User: How does this 88-residue minibinder sit on its target, a PepSY domain-containing protein from a Clostridiales bacterium?

Target: MKTILNKYEALKAALEELGLDAETSRVLSLEYRGAYCEVVISTEWLNYDCYIDRVTGELAGIDTMPQEDPEAFEGDLCAELLREEEKAA

Starting design: MRSSYRRIARLLLPLLPIVAEVIRENEELSEEELKEKIKELTEEHVKEYGLEVESVSKKGGYTINLSDGITIYVNPNGPFSFSIPPRQ

A model of the two together, with the target as the first chain:
Amino acid sequence: MKTILNKYEALKAALEELGLDAETSRVLSLEYRGAYCEVVISTEWLNYDCYIDRVTGELAGIDTMPQEDPEAFEGDLCAELLREEEKAA
Amino acid sequence: MRSSYRRIARLLLPLLPIVAEVIRENEELSEEELKEKIKELTEEHVKEYGLEVESVSKKGGYTINLSDGITIYVNPNGPFSFSIPPRQ
């Protein structure tokens, strides 16, 4: 029986919904917001502040912001974080 | 049924630089003329997803308000962005 997505599953869903490459995207924040997980992803061009429905894994909303400075391109590489989570499972 | 947010987000990402280029190519137009051109261009790209342009306004950059509360912001030389509100 499918359970409510955890924040790492929500991150994977966000990347798939937006067509973002885990090898070039970094995660800034993963926060539970009730029925949603707020996933903040940084890329070279845009920062994505998106909401993932924790039951369905679908994109439920998004605000984007321009990437203003390469120094703001921080956070954990999504591919590395997801690989580490899979090993710990 | 309405289009998924996945499809809308994937549409909007490439649309933003296209709108910026149209603004740059048409600097000689009046604000009213440019707003109408932006509206026509945007409607052409979003109509198959069941969206309409509700307004185009200028306050610094251009803000394009679509149906369903979707907002696009474009400066001709960047930055640009968009917002799709969560559904209830």
């Amino acid at each position: 029986m499918k359970t409510i997505l955890n924040k790492y599953e929500a991150l994977k869903a966000a990347l798939e919904e937006l067509g973002l490459d885990a090898e070039t995207s970094r995660v800034l924040s993963l926060e539970y917001r009730g029925a949603y997980c707020e996933v903040v992803i940084s890329t070279e061009w845009l920062n994505y502040d998106c909401y993932i429905d924790r039951v369905t894994g679908e994109l439920a909303g998004i605000d984007t912001m321009p990437q203003e400075d390469p120094e703001a391109f921080e956070g954990d590489l999504c591919a590395e974080l997801l690989r580490e989570e899979e090993k710990a499972a | 049924m309405r289009s998924s947010y996945r499809r809308i987000a994937r549409l909007l990402l490439p649309l933003l630089p296209i709108v910026a280029e149209v603004i740059r190519e048409n600097e000689e137009l009046s604000e009213e003329e440019l707003k109408e051109k932006i509206k026509e261009l945007t409607e052409e790209h979003v109509k198959e997803y069941g969206l309409e342009v509700e307004s185009v306004s200028k306050k610094g950059g251009y803000t394009i308000n679509l149906s369903d509360g979707i907002t696009i912001y474009v400066n001709p030389n960047g930055p640009f962005s968009f917002s799709i509100p969560p559904r209830q």

Model: All structures and binding effects here are model predictions, with no experiment behind them. The binder's fourth strand pairs with a target strand: binder F82 and I84 make backbone hydrogen bonds to target T64 and I62, respectively, and both rest against I62. Nearby, binder S83 hydrogen-bonds to target D63, and binder P79 lies against target P66.

On the binder's first helix, Y5 covers target L59, A60 and G61, and R6 forms a salt bridge with target E17. Binder R10 hydrogen-bonds to the backbone of target E16 and E17, while binder L13 meets target Y48. This design is the baseline until a variant beats it.

User: Would F82Q be a gain or a loss for binding?

Model: A predicted loss. The binder's phenylalanine lies across target I62 and T64, and with glutamine there the binder cannot be placed reliably. A polar amide probably covers that surface less well than an aromatic ring.

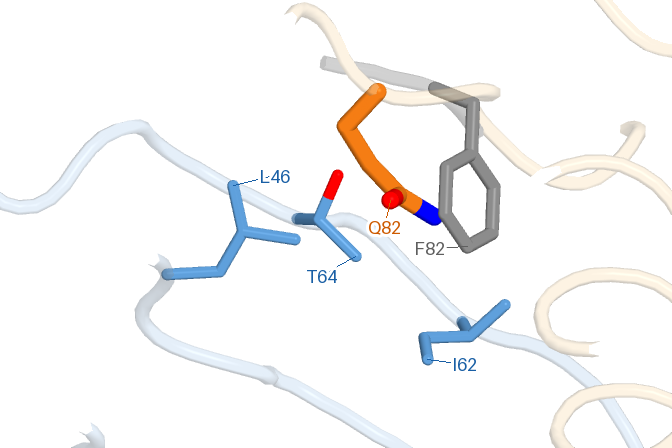
F82Q laid onto the earlier design's pose near target L46, I62 and T64, with the old side chain gray, the new one orange and target residues blue. These views use one predicted model apiece and draw its polar contacts as dashes; the description keeps to bonds found in a majority of the models.

User: Is P79V a neutral change?

Model: No, it is predicted to be detrimental. Proline sits against target P66, whereas the valine variant has no dependable pose. The cause is unclear, but being small and nonpolar is apparently not enough here.

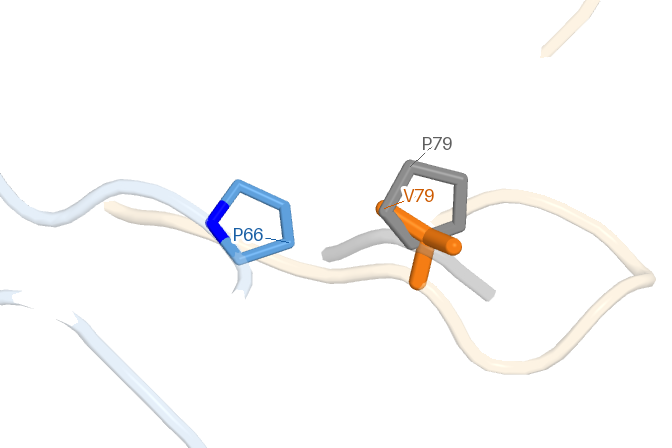
P79V beside target P66.

User: Which direction does binding move with R10N?

Model: Downward, in the prediction. Arginine reaches the backbone of target E16 and E17, near the end of a helix. The variant's placement is uncertain, but asparagine may be too short to span that gap.

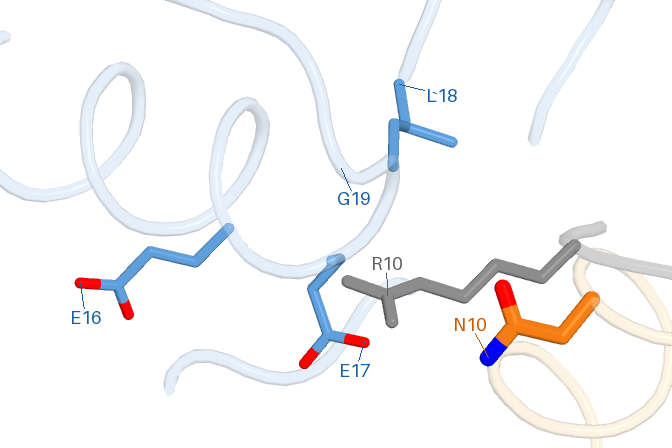
R10N with target E16, E17, L18 and G19.

User: Would P86D bind any differently from the baseline?

Model: Yes, it is expected to bind more weakly. This proline, in the loop after the binder's fourth strand, only grazes target A60 and G61. No clear binding mode emerges with aspartate, whose charge may be unwelcome beside that nonpolar patch.

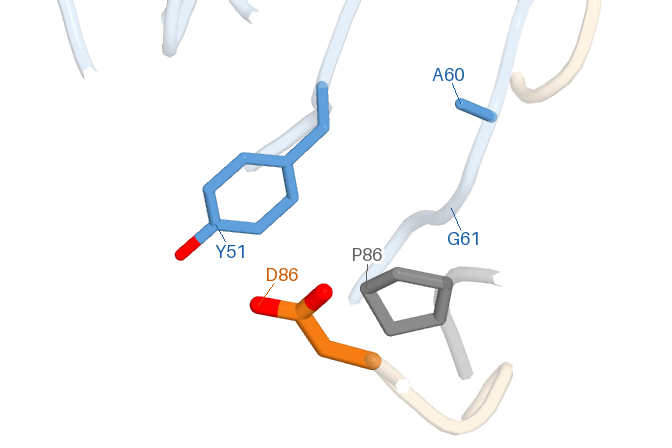
P86D laid onto the earlier design's pose, near target Y51, A60 and G61.

User: Does R10M weaken binding?

Model: Yes, according to the model, which finds no trustworthy pose. Methionine keeps much of arginine's length but cannot donate side-chain hydrogen bonds to the backbone of target E16 and E17, so reach alone seems insufficient.

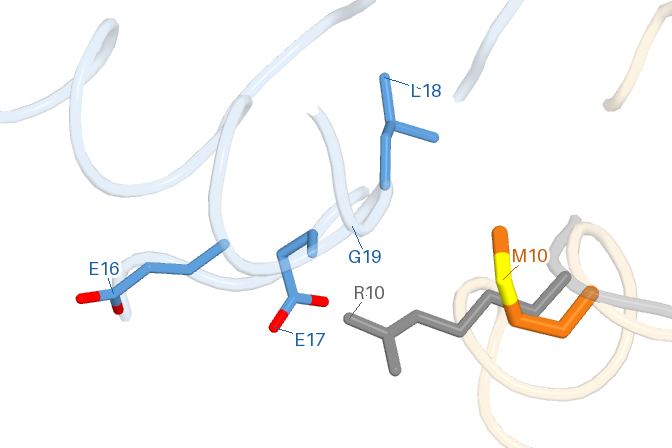
R10M near target E16 through G19.

User: Following R87Y, how does the binder compare with the baseline?

Model: It is predicted to bind worse. Binder R87, near the chain's end, only brushes target A60, and the tyrosine variant's position is unresolved. So faint a contact does not explain the loss.

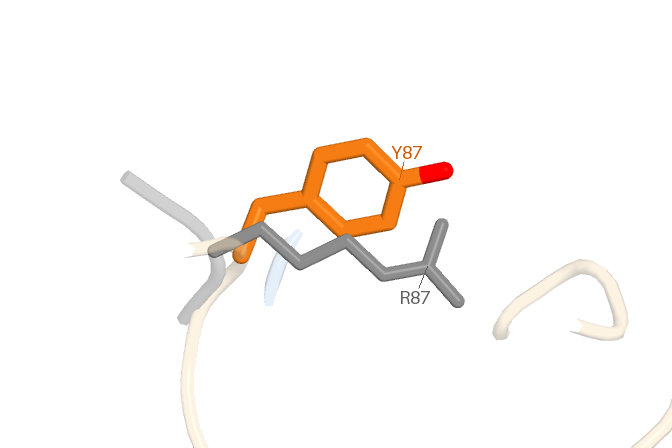
R87Y, with no target residue close enough to be drawn.

User: Is R10K a gain or a loss?

Model: A computed loss, with no settled pose. Lysine preserves the positive charge, yet falls short as asparagine and methionine do. The likely requirement is arginine's broad guanidinium group, which can engage the backbone of target E16 and E17 together.

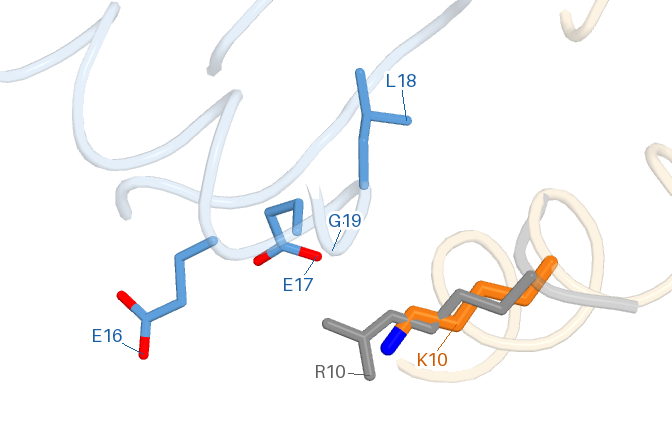
R10K alongside target E16 through G19.

User: Is Y5N neutral as far as binding goes?

Model: No, it brings a large predicted benefit. Tyrosine simply lies over target L59, A60 and G61. Asparagine stays against L59 and hydrogen-bonds to the backbone of L59 and A60, while binder P86 settles onto target G61. The compact amide probably satisfies exposed backbone groups and lets the binder sit closer. Y5N joins the baseline.

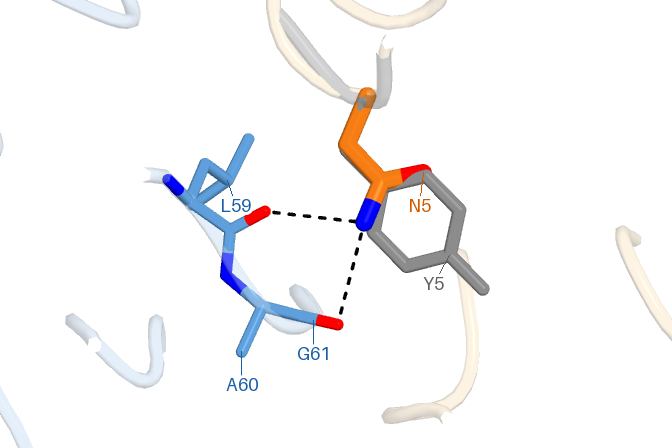
Y5N with target L59, A60 and G61.

User: Which way does binding move with R10S/L13A?

Model: Sharply downward, as modelled. Serine loses arginine's hydrogen bonds to target E16 and E17, and alanine loses leucine's contact with target Y48. Neither short side chain keeps a lasting hold on the target, and their shares of the loss cannot be separated.

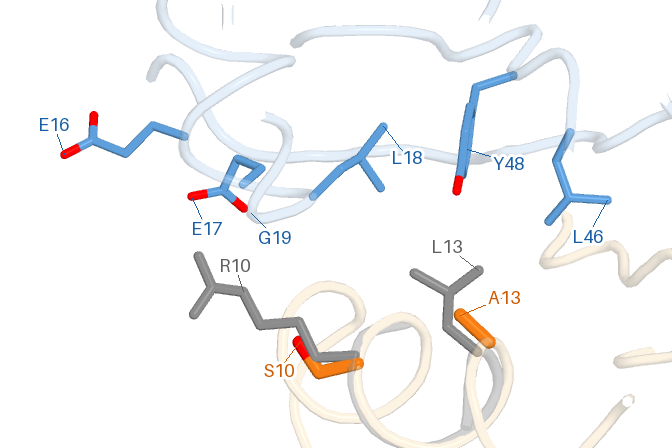
R10S/L13A with target E16 through G19, L46 and Y48.

User: Would I84R change how well the binder binds?

Model: Yes, predicted binding is far weaker. Isoleucine meets target I62 through both backbone pairing and side-chain contact. The arginine variant cannot be docked with confidence, perhaps because a long, charged side chain disrupts this hydrophobic part of the strand pairing.

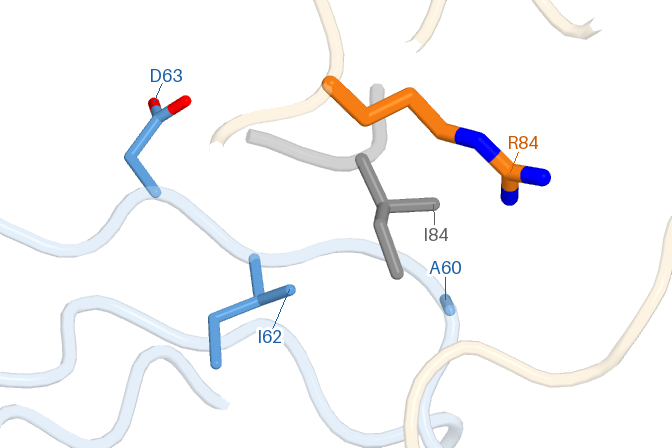
I84R laid onto the earlier design's pose, near target A60, I62 and D63.

User: Does F82L/I84V weaken binding?

Model: Yes, greatly in the prediction, and the pose becomes uncertain. Both binder residues remain hydrophobic but shrink, which suggests that covering target I62 and T64 depends on size and shape too. Either substitution, or both, could be responsible.

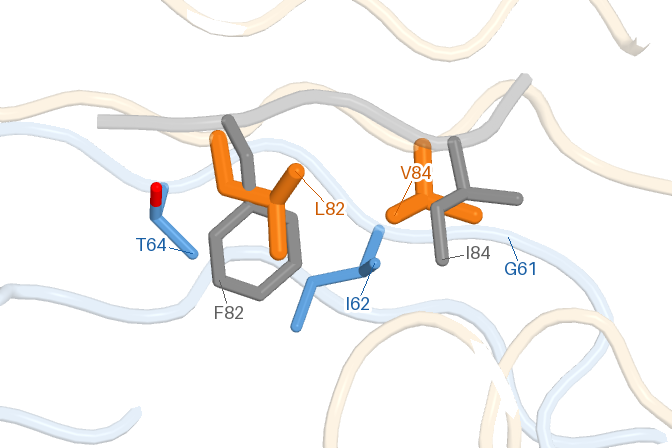
F82L/I84V laid onto the earlier design's pose, near target G61, I62 and T64.

User: With F82S, how does the binder compare with the baseline?

Model: It is expected to bind far worse, and has no reliable placement. Serine could in principle keep the backbone bonds to target T64, but cannot replace the ring lying over target I62 and T64. Together with F82Q, this points to a need for nonpolar bulk.

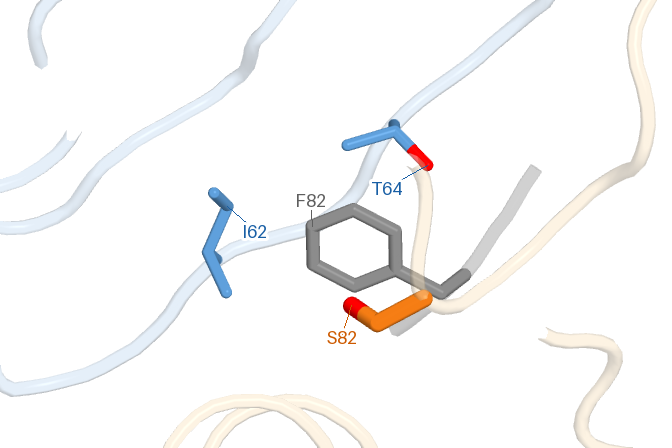
F82S beside target I62 and T64.

User: Would P86I be a gain or a loss?

Model: A predicted gain. Where the baseline's proline rests on target G61, isoleucine reaches target Y36, Y51 and A60. A branched hydrocarbon probably suits this aromatic patch, which also fits aspartate's poor showing. The gain comes despite binder S83 losing its hydrogen bond to target D63. The baseline is now Y5N/P86I.

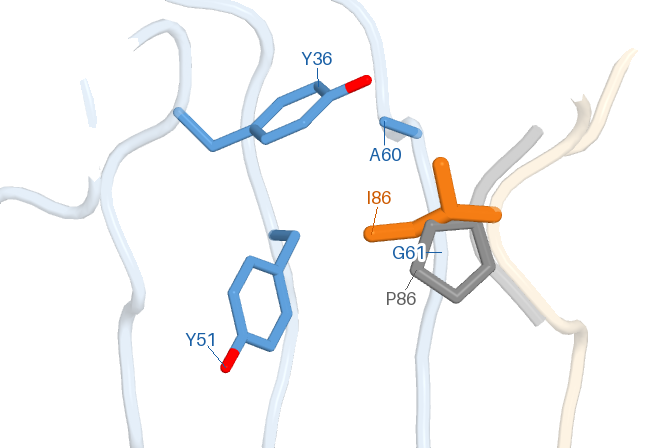
P86I with target Y36, Y51, A60 and G61.

User: Is N5D a neutral change?

Model: No, it is computed to be strongly detrimental, leaving no well-defined pose. Asparagine hydrogen-bonds to the backbone of target L59 and A60. Aspartate has nearly the same shape, but lacks the amide donor and may set a negative charge against backbone carbonyls.

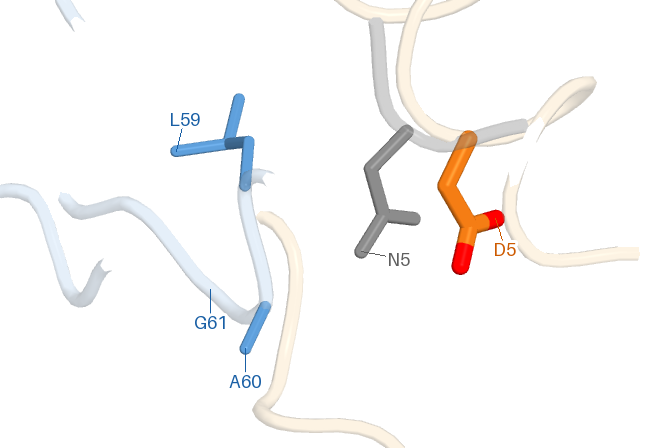
N5D near target L59, A60 and G61.

User: Which direction does binding move with P79K?

Model: Upward, in the model. Lysine keeps proline's contact with target P66, and adds a hydrogen bond to the backbone of target Q67 and a salt bridge with target E68. Binder S81 also comes to rest against target M65 and P66. A long chain with a charged tip plausibly offers what valine cannot. The baseline becomes Y5N/P79K/P86I.

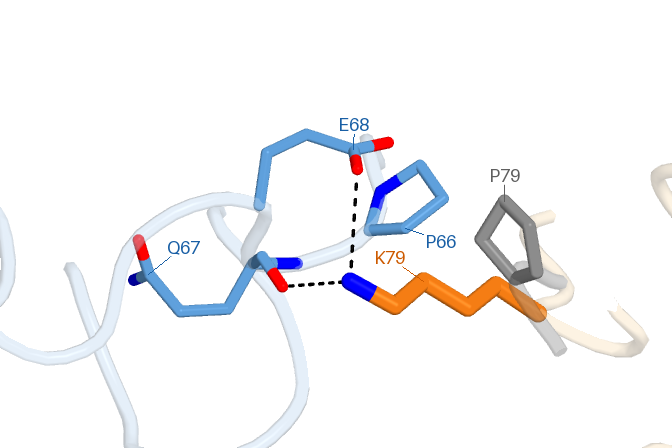
P79K with target P66, Q67 and E68.

User: Would E52T bind any differently from the baseline?

Model: No, predicted binding is essentially the same. Neither glutamate nor threonine at this binder loop position touches the target consistently, which probably explains the indifference. The baseline keeps E52.

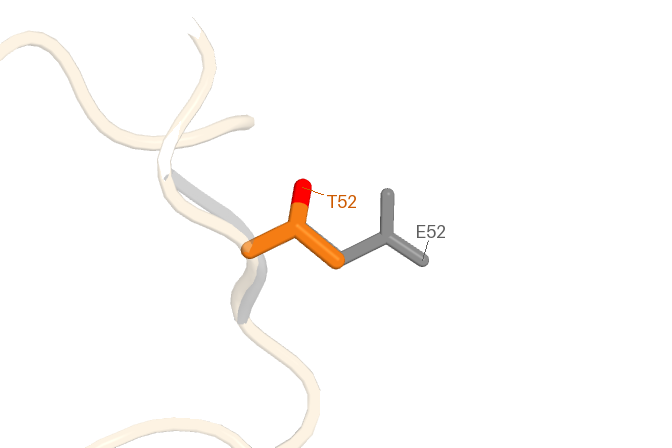
E52T, with no target residue near enough to be shown.

User: Does L13Y weaken binding?

Model: Yes, it is predicted to. Leucine sits against target Y48, whereas tyrosine contacts target W45 and L46 instead. The larger ring may not fit leucine's spot, and its new contacts apparently fail to compensate. The baseline keeps L13.

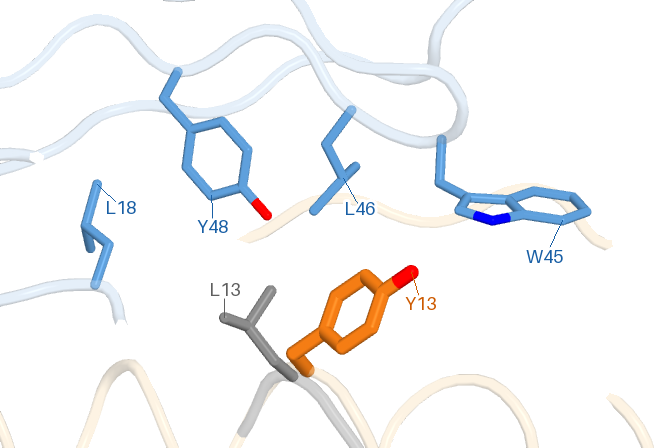
L13Y among target L18, W45, L46 and Y48.

User: Following L11M/F80Y, how does the binder compare with the baseline?

Model: It is predicted to bind better. Binder position 11, on the first helix, has no persistent target contact before or after, and binder position 80 only skims target L46 and P66 with either ring. The contacts do not explain the gain, and neither substitution can be credited alone. Both are carried forward.

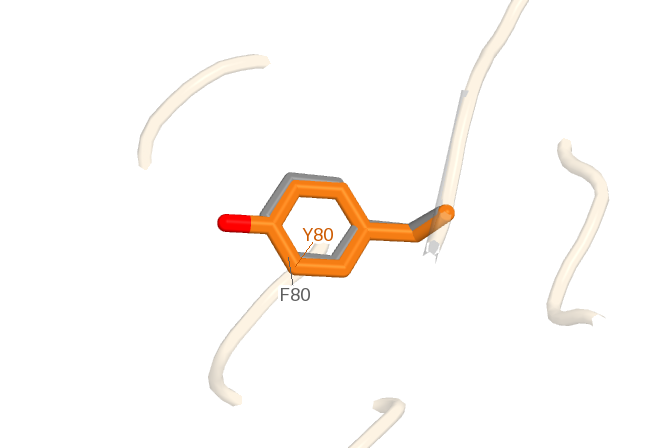
F80Y, with no target residue close enough to be drawn.

User: Which design is best overall?

Model: Y5N/L11M/P79K/F80Y/P86I, which is predicted to bind far better than the starting design and has a confidently modelled interface.

Final design: MRSSNRRIARMLLPLLPIVAEVIRENEELSEEELKEKIKELTEEHVKEYGLEVESVSKKGGYTINLSDGITIYVNPNGKYSFSIPIRQ

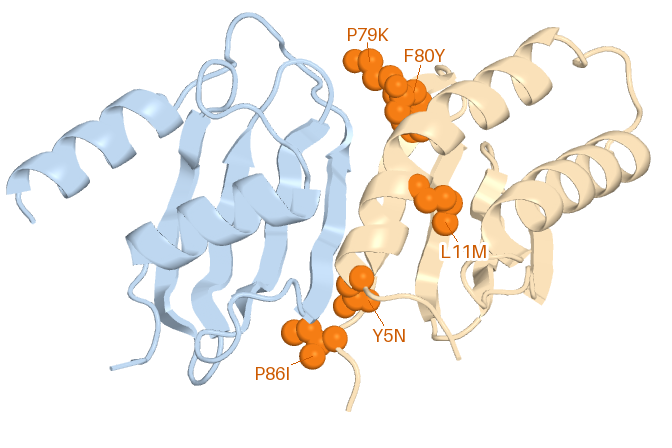
The whole final complex, with the target pale blue, the binder pale orange and side chains that differ from the start as orange spheres.

User: What does this target want from a binder?

Model: The predictions favor a strand paired with target I62 through T64 and carrying substantial hydrophobic side chains, phenylalanine at binder position 82 and isoleucine at 84. At one end, they favor lysine at 79 to reach target Q67 and E68. At the other, they favor isoleucine at 86 against target Y36, Y51 and A60.

On the binder's helix, they favor side chains that hydrogen-bond to the target's backbone: asparagine at 5 for target L59 and A60, and arginine at 10 for target E16 and E17. Leucine at 13 suits target Y48. Binder R6 keeps its salt bridge with target E17, though no variant tests it.

The predictions argue against polar replacements at binder positions 82 or 84, shrinking both together, aspartate at 5 or 86, valine at 79, tyrosine at 13 or 87, and replacing R10, even with lysine.